Target, the AP complex sigma subunit from Neognathae: MRFMLLFSRQGKLRLQKWYLATADKDKKKMVRELMQVVLARKPKMCSFLEWRDLKVVYKRYASLYFCCAIEGQDNELITLELIHRYVELLDKYFGSGLGQPEVNPKPP

Starting nanobody, numbered sequentially along the chain: QVQLQESGGGLVQAGGSLKLSCTASGLDEDIKALGWFRQIARKKREFVASIGVLLGTTNYLDSVKGRFIISRDDAKNTLYLQMNSLKPEDTAVYYCAAPDILSVLRGKEPYYYWGQGTQVTVSS

In silico complex, binder last:
């Protein structure tokens, strides 16, 4: 996995995590371009696309897009399962973490 | 300015029902009121119920399961708590809460917005 983005339908970046060292100006350009490509896709389109030399796995939950950029040898289906697992943990944390000791799920 | 306003509290006989509402304003479209808490006199605020914004997963305090139902109307930006089979021990000030999504996602201590509360009193 190269990076993961969480962004809204309106194009507001909520979270970015980079697993490979990347210059800040390149991060900004890549984030802007990838959000634009994903947000332009119709709701019925599949969760996979090719972008630059990467594979992109994304899924929308409510108003948030969860978007992972992976390398050609990485498995898209495993990545989609990791996204769903992370969403399940976040949804439980948002609900069960209110007024509880801090337990914050980590992104994949 | 984030504002949460609870309503629907009042006095009710044991075994009765009330429906609480929480209307949110000033929140981003992606941030919504998620949960209900209550403060029983002389006790710390305790969790009652929550509903997840991503999958709609509900969670309940064990003592209210089967009696309380949380729901959300996204079009009205309103969170509800249907309270059935009320008991005197449910007497409390009820608060709704909305997390700051960015604080949660970034792994910081979650910052929460709170309403002013609505009193629920259950008489014997």
């Amino acid at each position: 996995m190269r990076f993961m983005l969480l962004f809204s339908r309106q194009g507001k970046l909520r979270l970015q995590k980079w697993y490979l060292a990347t210059a800040d100006k390149d991060k900004k350009k890549m984030v802007r371009e990838l959000m634009q490509v994903v947000l332009a896709r119709k709701p019925k389109m599949c969760s996979f696309l090719e972008w630059r030399d990467l594979k992109v796995v994304y899924k929308r939950y409510a108003s948030l897009y969860f978007c992972c950029a992976i390398e050609g040898q990485d498995n898209e289906l495993i990545t989609l399962e990791l996204i769903h697992r992370y969403v399940e943990l976040l949804d439980k944390y948002f609900g069960s973490g209110l007024g509880q000791p801090e337990v914050n799920p980590k992104p994949p | 300015q984030v504002q949460l306003q609870e309503s629907g509290g009042g006095l009710v006989q044991a075994g009765g029902s009330l429906k609480l509402s929480c209307t949110a304003s000033g929140l981003d479209e992606d941030i919504k009121a998620l949960g209900w808490f209550r403060q029983i006199a002389r006790k710390k605020r305790e969790f009652v119920a929550s509903i997840g914004v991503l999958l709609g997963t509900t969670n309940y305090l064990d003592s209210v399961k089967g009696r309380f139902i949380i729901s959300r109307d996204d079009a009205k930006n309103t969170l509800y708590l249907q309270m059935n089979s009320l008991k005197p021990e449910d007497t409390a000030v009820y608060y709704c809460a909305a997390p700051d999504i960015l604080s949660v996602l970034r792994g910081k201590e979650p910052y929460y917005y709170w309403g002013q509360g609505t009193q629920v009193t259950v008489s014997s």

The site combined a helical stretch of the target, including Val87, Asp91 and Phe94, with strands bearing Leu6, Arg14, Tyr61 and Leu64 and their neighboring loops. The binder's CDR1 faced Arg14, CDR2 lay against the helix, and CDR3 reached both regions. All structures and binding outcomes here were computed, not measured. Each trial made replacements in the parent sequence, the best binder design up to that point.

The first trial was p.Gly35Asn/p.Gly52Ser/p.Leu54Ala. Gly35 in CDR1 and Gly52 in CDR2 had grazed target Leu98 and Asp91, respectively. Leu54 in CDR2 had packed against target Val87, Leu90, Asp91 and Phe94, with a backbone hydrogen bond to Asp91. By the model's reckoning, the variant was a much weaker binder than the parent sequence. It had no reliable pose. Alanine probably left a hydrophobic hollow unfilled, though replacing either glycine could have caused crowding.

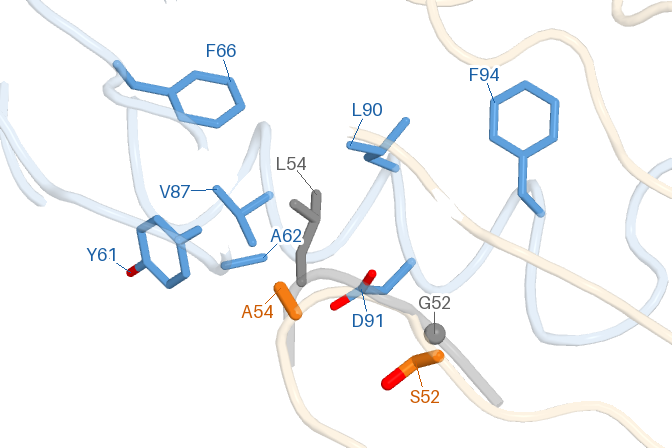
Binder p.Leu54Ala/p.Gly52Ser near target Val87, Asp91 and Phe94, with old side chains gray, new ones orange and target residues blue. Only one of the repeated predictions is pictured each time, with dashes for its possible hydrogen bonds; only those that persist from model to model count as bonds in the text.

In p.Asp30Glu/p.Leu54Ile/p.Gly107Asp, Leu54 changed alongside Asp30 of CDR1, which had salt-bridged target Arg14, hydrogen-bonded to Ser63 and leaned on Leu64. Gly107 in CDR3 had brushed target Asn104. With these in place, the binder plausibly bound far worse in the prediction. No dependable complex emerged. Glutamate retains charge and isoleucine retains hydrophobicity, so shape may have mattered, or else the new charge at 107.

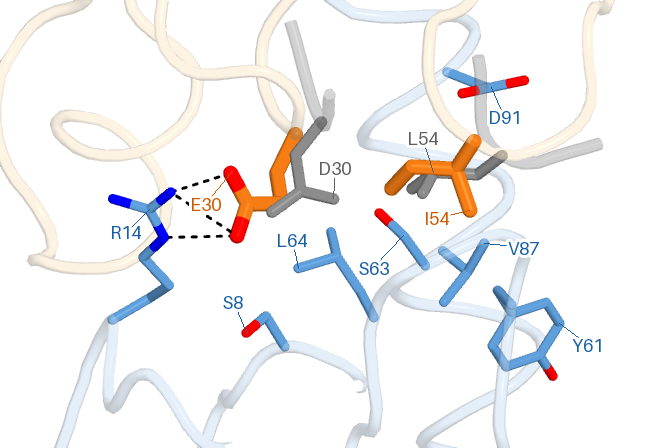
Binder p.Leu54Ile/p.Asp30Glu with target Arg14, Ser63, Val87 and Asp91.

The replacements p.Glu29Pro/p.Asp30Ile/p.Leu34Phe all fell in CDR1. Beside Asp30 and its bridge to target Arg14, Glu29 had bonded to target Arg9 and Gln10, while Leu34 had rested on target Phe94 and Leu98. In predicted binding, this was neither a gain nor a loss.

Pro29 only skimmed target Arg14 and Ser63, Ile30 packed against Arg14 and Leu64, and Phe34 met Phe94 and Gly95. Elsewhere, binder Pro99 gained contact with target Phe94, while binder Asp28 lost its bridge to target Lys12. Nonpolar packing may have offset the lost charge pairs. The parent sequence was retained.

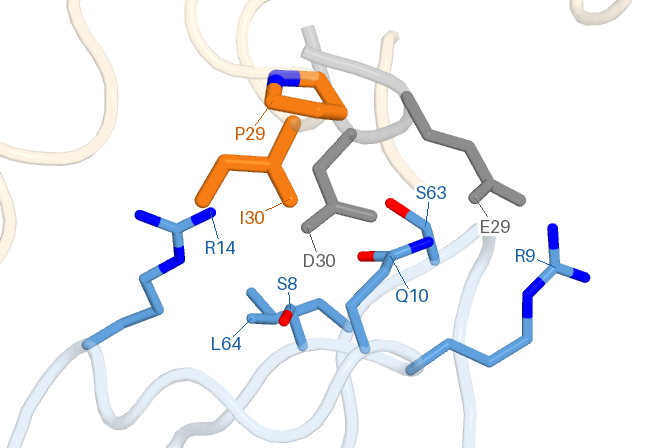
Binder p.Asp30Ile/p.Glu29Pro with target Arg9, Gln10, Arg14 and Leu64.

Next came p.Asp30Phe/p.Leu55Lys/p.Leu102Phe. Asp30 and CDR3's Leu102 had both touched target Arg14. Leu55 in CDR2 had covered target Tyr61, Val87, Glu88 and Asp91, its backbone bonding to Asp91. Swapping these in gave a far weaker predicted binder, whose placement was uncertain. Lysine may have covered the helix poorly despite the nearby acids, or the new rings may have crowded Arg14.

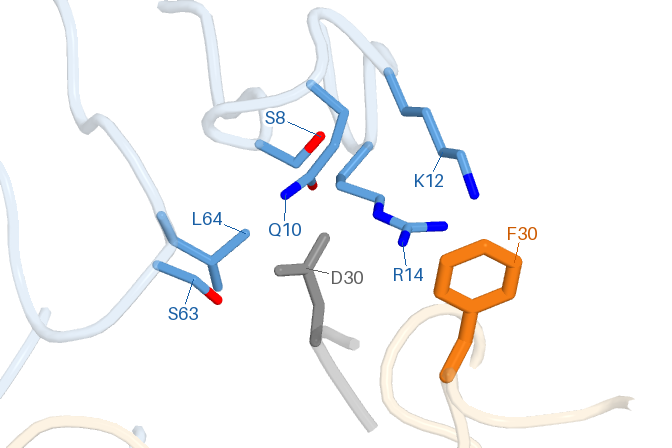
Binder p.Asp30Phe, overlaid on the parent's pose, near target Arg14, Ser63 and Leu64.

The p.Asp30Leu/p.Leu54Val/p.Thr57Met trial altered the same Arg14 partner, the leucine against target Val87 and Leu90, and a CDR2 threonine at the fringe of target Asp91. Computed affinity fell sharply, and no pose was convincing. Since a nonpolar residue at 30 had been tolerated before, the shorter reach of Val54 was a reasonable suspect.

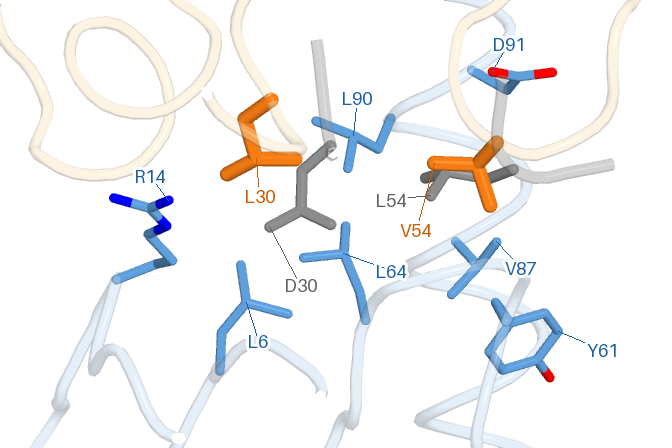
Binder p.Leu54Val/p.Asp30Leu with target Arg14, Leu64, Val87 and Leu90.

With p.Leu54Arg/p.Thr57Tyr/p.Leu105Val, those CDR2 positions near target Asp91 changed together with Leu105 of CDR3, which had packed against target Leu6 and Leu90. The model rated the variant much weaker than the parent sequence and could not place it reliably. Burying arginine among hydrophobic residues was probably costly, and Val105 may have fallen short of its partners.

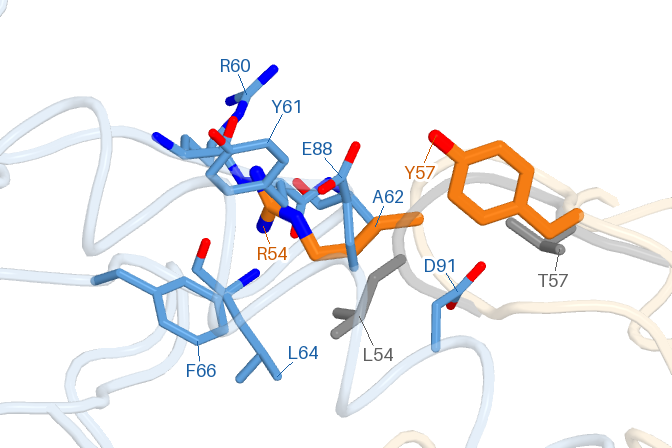
Binder p.Leu54Arg/p.Thr57Tyr, overlaid on the parent's pose, near target Tyr61, Glu88 and Asp91.

In p.Glu29Gln/p.Leu55Lys/p.Leu105Phe, the original residues had bridged to target Arg9, covered Tyr61 and Val87, and contacted Leu6 and Leu90, respectively. This binder was expected to bind far worse, and no trustworthy pose was found. Removing the charge at 29 had been tolerated earlier, which pointed tentatively to Lys55 or the bulk of Phe105.

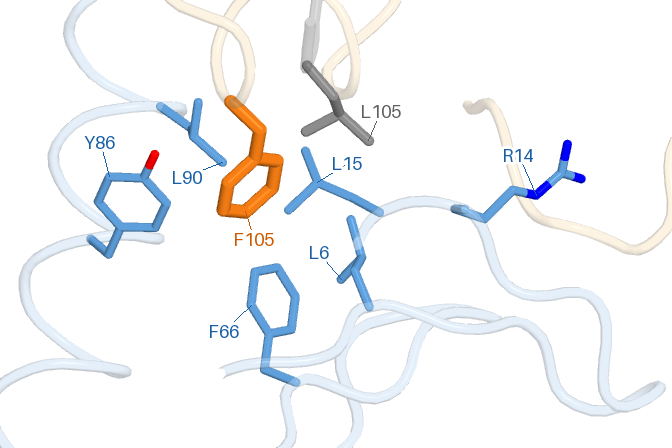
Binder p.Leu105Phe with target Leu6, Arg14, Tyr86 and Leu90.

The p.Gly35Phe/p.Leu54Met/p.Gly107Trp trial combined two glycines, lightly touching target Leu98 and Asn104, with the leucine beside target Phe94. For predicted binding, it was a large step backward. The complex was left unresolved. Methionine is a mild substitute for leucine, but large rings replacing glycines could easily have distorted the binder.

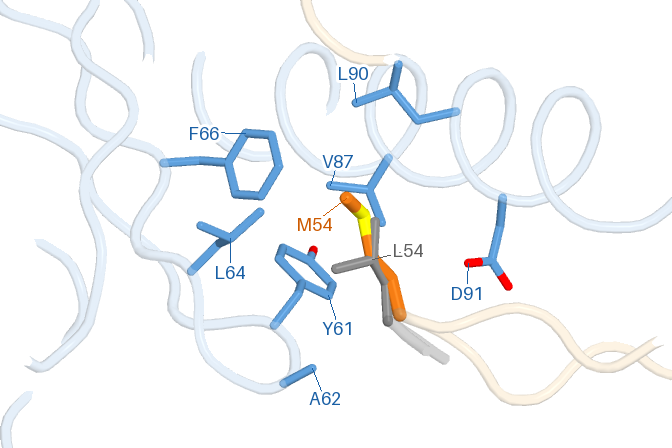
Binder p.Leu54Met with target Tyr61, Val87, Leu90 and Asp91.

Then p.Asp30Glu/p.Leu54His/p.Leu102Asn replaced two residues contacting target Arg14, along with the leucine on the helix. The binder ended up much weaker in the model, without a settled pose. Polar side chains at 54 and 102 presumably made poor substitutes for leucine packing.

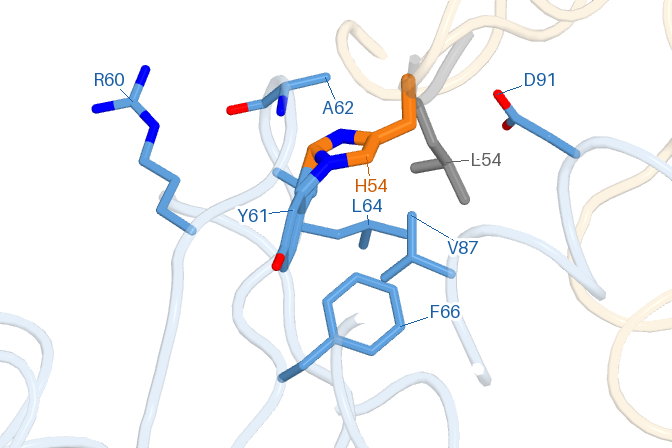
Binder p.Leu54His with target Tyr61, Leu64, Val87 and Asp91.

In p.Asp28Tyr/p.Glu29Val/p.Tyr112Phe, Asp28 of CDR1 had salt-bridged target Lys12 and Arg14, Glu29 had paired with target Arg9, and Tyr112 of CDR3 had rested on target Leu98. Predicted affinity dropped steeply, with no credible pose. Removing both acids may have cost the attraction to this basic patch, although the lost tyrosine hydroxyl could have contributed.

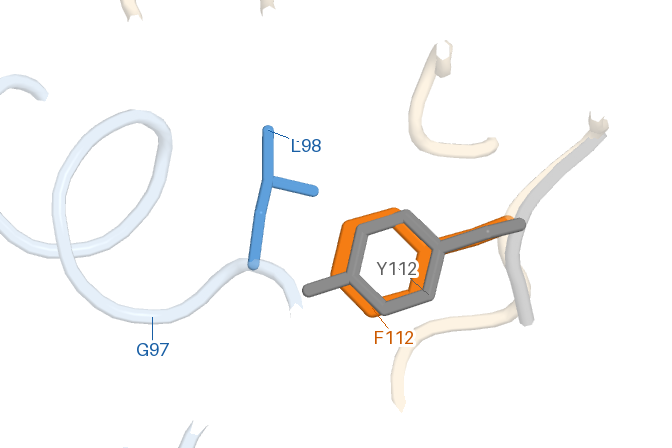
Binder p.Tyr112Phe, overlaid on the parent's pose, near target Gly97 and Leu98.

The p.Gly52Tyr/p.Leu54Ile/p.Leu105Ile trial changed the glycine near target Asp91 and both leucines contacting target Leu90. By the model's estimate, binding was far weaker, and the binder's position was unclear. Isoleucine branches closer to the backbone and may have fitted poorly, while Tyr52 may have lacked room.

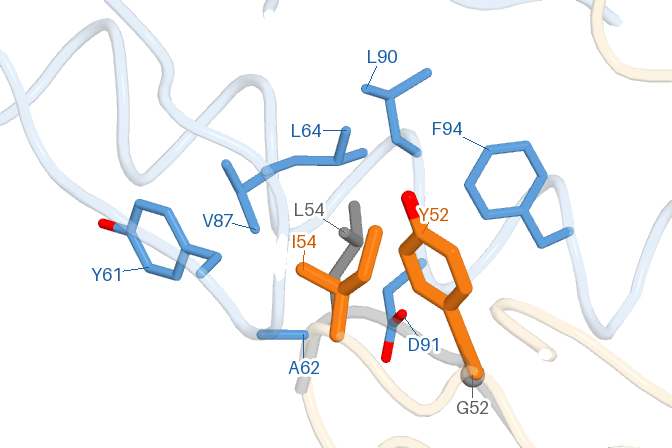
Binder p.Leu54Ile/p.Gly52Tyr, overlaid on the parent's pose, near target Leu90, Asp91 and Phe94.

With p.Asp28Asn/p.Glu29Asp/p.Val53Leu, the acids facing target Lys12, Arg14 and Arg9 changed alongside Val53 of CDR2, which had touched target Phe94 and bonded to Asp91 through its backbone. The prediction was that this variant bound worse. No firm pose was available to explain why, though neutralizing one acid and shortening the other may have weakened the charge pairing.

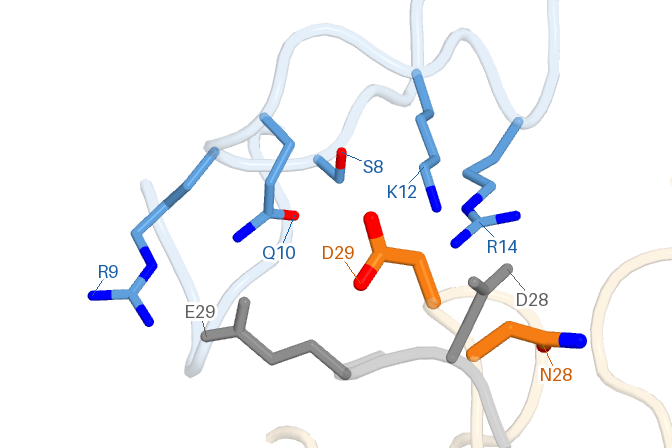
Binder p.Glu29Asp/p.Asp28Asn, overlaid on the parent's pose, near target Arg9, Lys12 and Arg14.

Next, p.Leu54Tyr/p.Leu55Lys/p.Tyr112Lys replaced both leucines over target Val87 and the tyrosine on target Leu98. In modelled binding, this was a major setback, yielding no reliable complex. Disturbing so much hydrophobic packing at once was the likely cause.

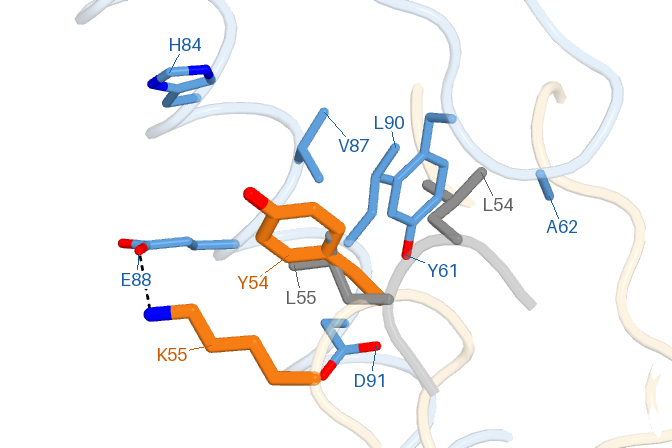
Binder p.Leu54Tyr/p.Leu55Lys with target Tyr61, Val87, Glu88 and Asp91.

In p.Asp28Glu/p.Leu55Phe/p.Pro110Val, Asp28 had paired with target Lys12 and Arg14, Leu55 had lain against target Tyr61 and the helix, and CDR3's Pro110 had touched target Tyr93. The swap produced a much weaker predicted binder that could not be placed with confidence. Phenylalanine may have been too bulky, or losing proline may have loosened CDR3.

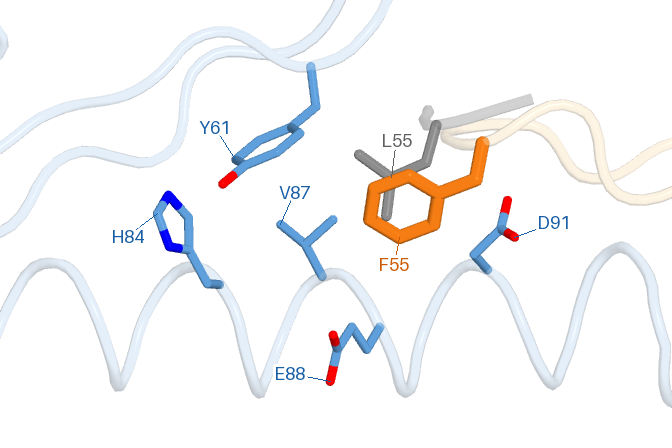
Binder p.Leu55Phe with target Tyr61, His84, Val87 and Glu88.

The p.Leu55Phe/p.Gly56Asp/p.Tyr112Leu trial changed adjacent CDR2 residues whose backbones had bonded to target Asp91, plus the tyrosine contacting target Leu98. Expected affinity fell heavily, and the pose was undetermined. Asp56 plausibly repelled Asp91 or strained a turn suited to glycine.

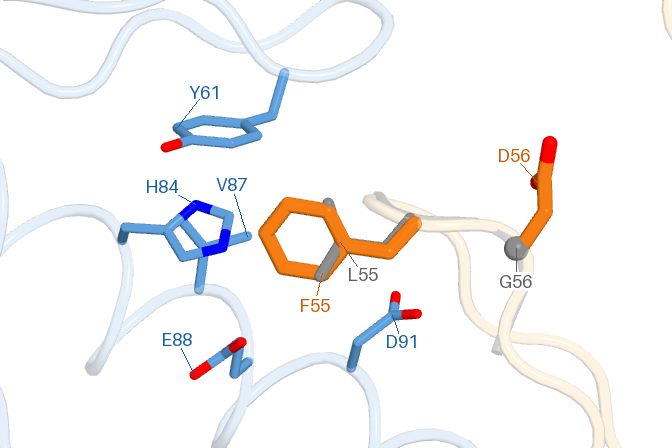
Binder p.Leu55Phe/p.Gly56Asp, overlaid on the parent's pose, near target Val87, Glu88 and Asp91.

In p.Lys32Tyr/p.Val53Leu/p.Asn59Ser, neither Lys32 in CDR1 nor Asn59 in CDR2 had held a steady target contact, while Val53 had engaged target Asp91 and Phe94. By the model's reckoning, the variant was a stronger binder, and it became the parent sequence.

The pose shifted. Tyr32 packed against target Leu64, Leu53 kept the backbone bond to Asp91 but left Phe94, and Ser59 grazed Gly95. Binder Ala33 and Phe37 now met target Phe94, and binder Arg45 reached target Val103. Binder Asp28 lost both salt bridges, so these were evidently dispensable in this pose. An aromatic ring on a hydrophobic strand residue was a plausible source of the gain, but no replacement was tested alone.

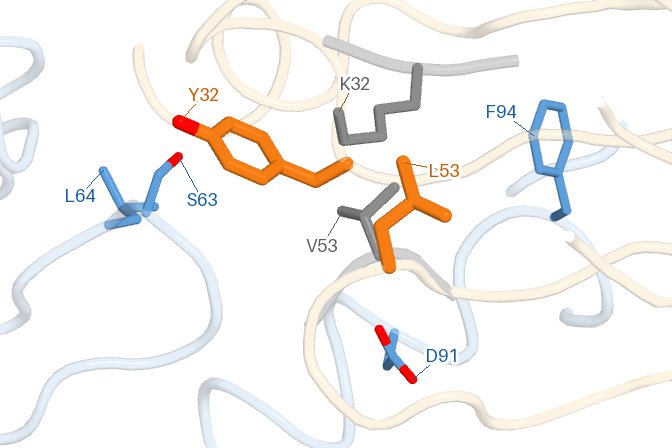
Binder p.Val53Leu/p.Lys32Tyr with target Ser63, Leu64, Asp91 and Phe94.

On this background came p.Leu55Asn/p.Thr57Ser/p.Tyr112Lys. Leu55 had extended its packing to target His84, and Thr57 had hydrogen-bonded to target Asp91 while touching Lys92. Tyr112 had packed against target Phe94 and Pro101 and bonded to the Gly99 backbone. With these replacements, the binder was predicted to bind far worse and lacked a dependable pose. Lost nonpolar surface at 55 and 112 seemed a likelier cause than the small change at 57.

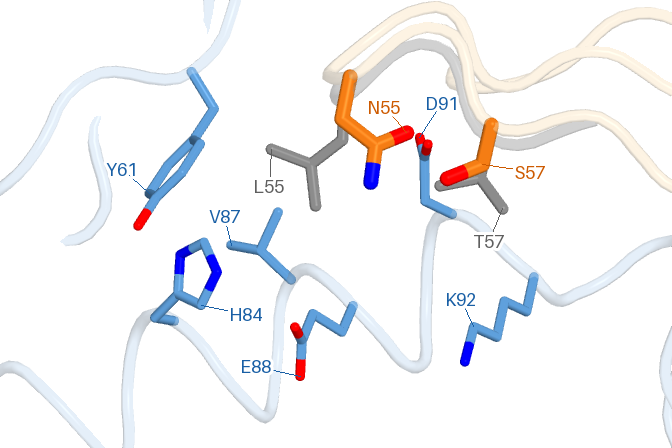
Binder p.Leu55Asn/p.Thr57Ser, overlaid on the parent's pose, near target His84, Val87, Asp91 and Lys92.

The p.Leu55Arg/p.Gly56Arg/p.Thr57Val trial replaced three consecutive residues that had all hydrogen-bonded to target Asp91. In predicted binding, it was a long step back from the parent sequence.

In a shifted pose, Arg55 salt-bridged target Glu88 and kept its backbone bond, but lost Tyr61 and His84. Arg56 and Val57 no longer bonded to Asp91, the valine moving to target Ser96, and binder Tyr32 left target Leu64. The new charge pair apparently could not repay the lost packing and hydrogen bonds.

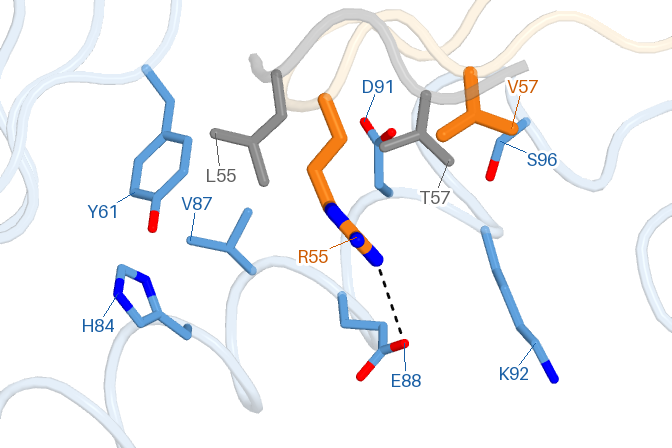
Binder p.Leu55Arg/p.Thr57Val with target Tyr61, Glu88, Asp91 and Ser96.

In p.Glu29Asp/p.Ala33Gly/p.Thr57Ser, Glu29 had by now salt-bridged target Arg14, Ala33 in CDR1 had touched target Phe94, and Thr57 had engaged target Asp91 and Lys92. Swapping these in made a stronger predicted binder, and all were carried forward.

The pose moved again. Asp29 hydrogen-bonded to target Ser8 and, through its backbone, to Arg14. Ser57 preserved the bonds to Asp91. Gly33 scarcely reached target Phe94, but binder Tyr32 now packed there and bonded to target Ser63, so removing the methyl group may have let CDR1 settle differently. Asp29 and Ser57 had each appeared in weaker variants, suggesting that their value depended on context.

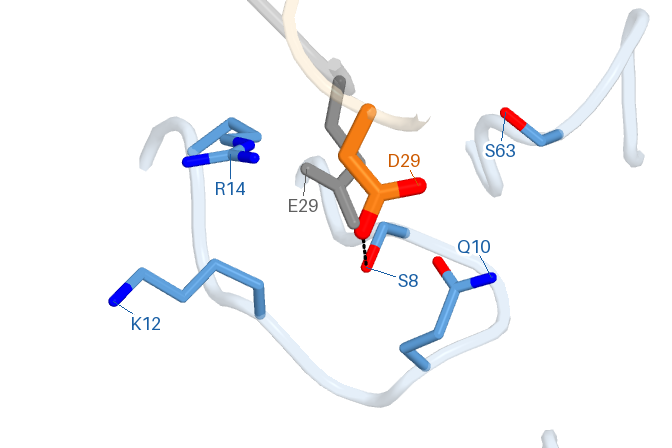
Binder p.Glu29Asp with target Ser8, Lys12, Arg14 and Ser63.

The best design was therefore p.Glu29Asp/p.Lys32Tyr/p.Ala33Gly/p.Val53Leu/p.Thr57Ser/p.Asn59Ser. It was predicted to bind far better than the starting nanobody, with moderate confidence in the interface.

Its sequence: QVQLQESGGGLVQAGGSLKLSCTASGLDDDIYGLGWFRQIARKKREFVASIGLLLGSTSYLDSVKGRFIISRDDAKNTLYLQMNSLKPEDTAVYYCAAPDILSVLRGKEPYYYWGQGTQVTVSS

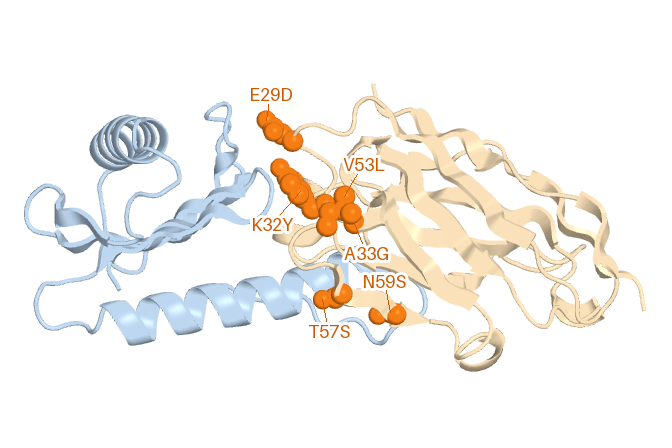
The final complex, with the target pale blue, the binder pale orange and side chains differing from the start as orange spheres.

The predictions favored a CDR2 whose backbone, from 53 to 57, hydrogen-bonded to target Asp91, with glycine at 56 and a small hydroxyl side chain at 57. Leucines at binder 54 and 55 covered target Tyr61 and Val87. Every variant replacing either was predicted to be much weaker, though each carried other replacements too.

In CDR1, the favored arrangement was tyrosine at 32 against target Ala62, Leu64 and Phe94, followed by glycine. Aspartates at 29 and 30 served target Ser8 and Arg14, although a nonpolar pair had been tolerated on the starting background. Binder Ile101, Leu102, Val104 and Leu105 supplied aliphatic packing across target Leu6, Arg14, Leu64, Tyr93 and Phe94, while binder Phe37 and Tyr112 rested on target Leu98.

The predictions argued against resizing the CDR2 leucines, trading them for charges to match the helix's acids, or crowding the glycines at 35, 52, 56 and 107. They favored keeping the bonds around target Asp91 intact and building hydrophobic contact around target Leu64 and Phe94.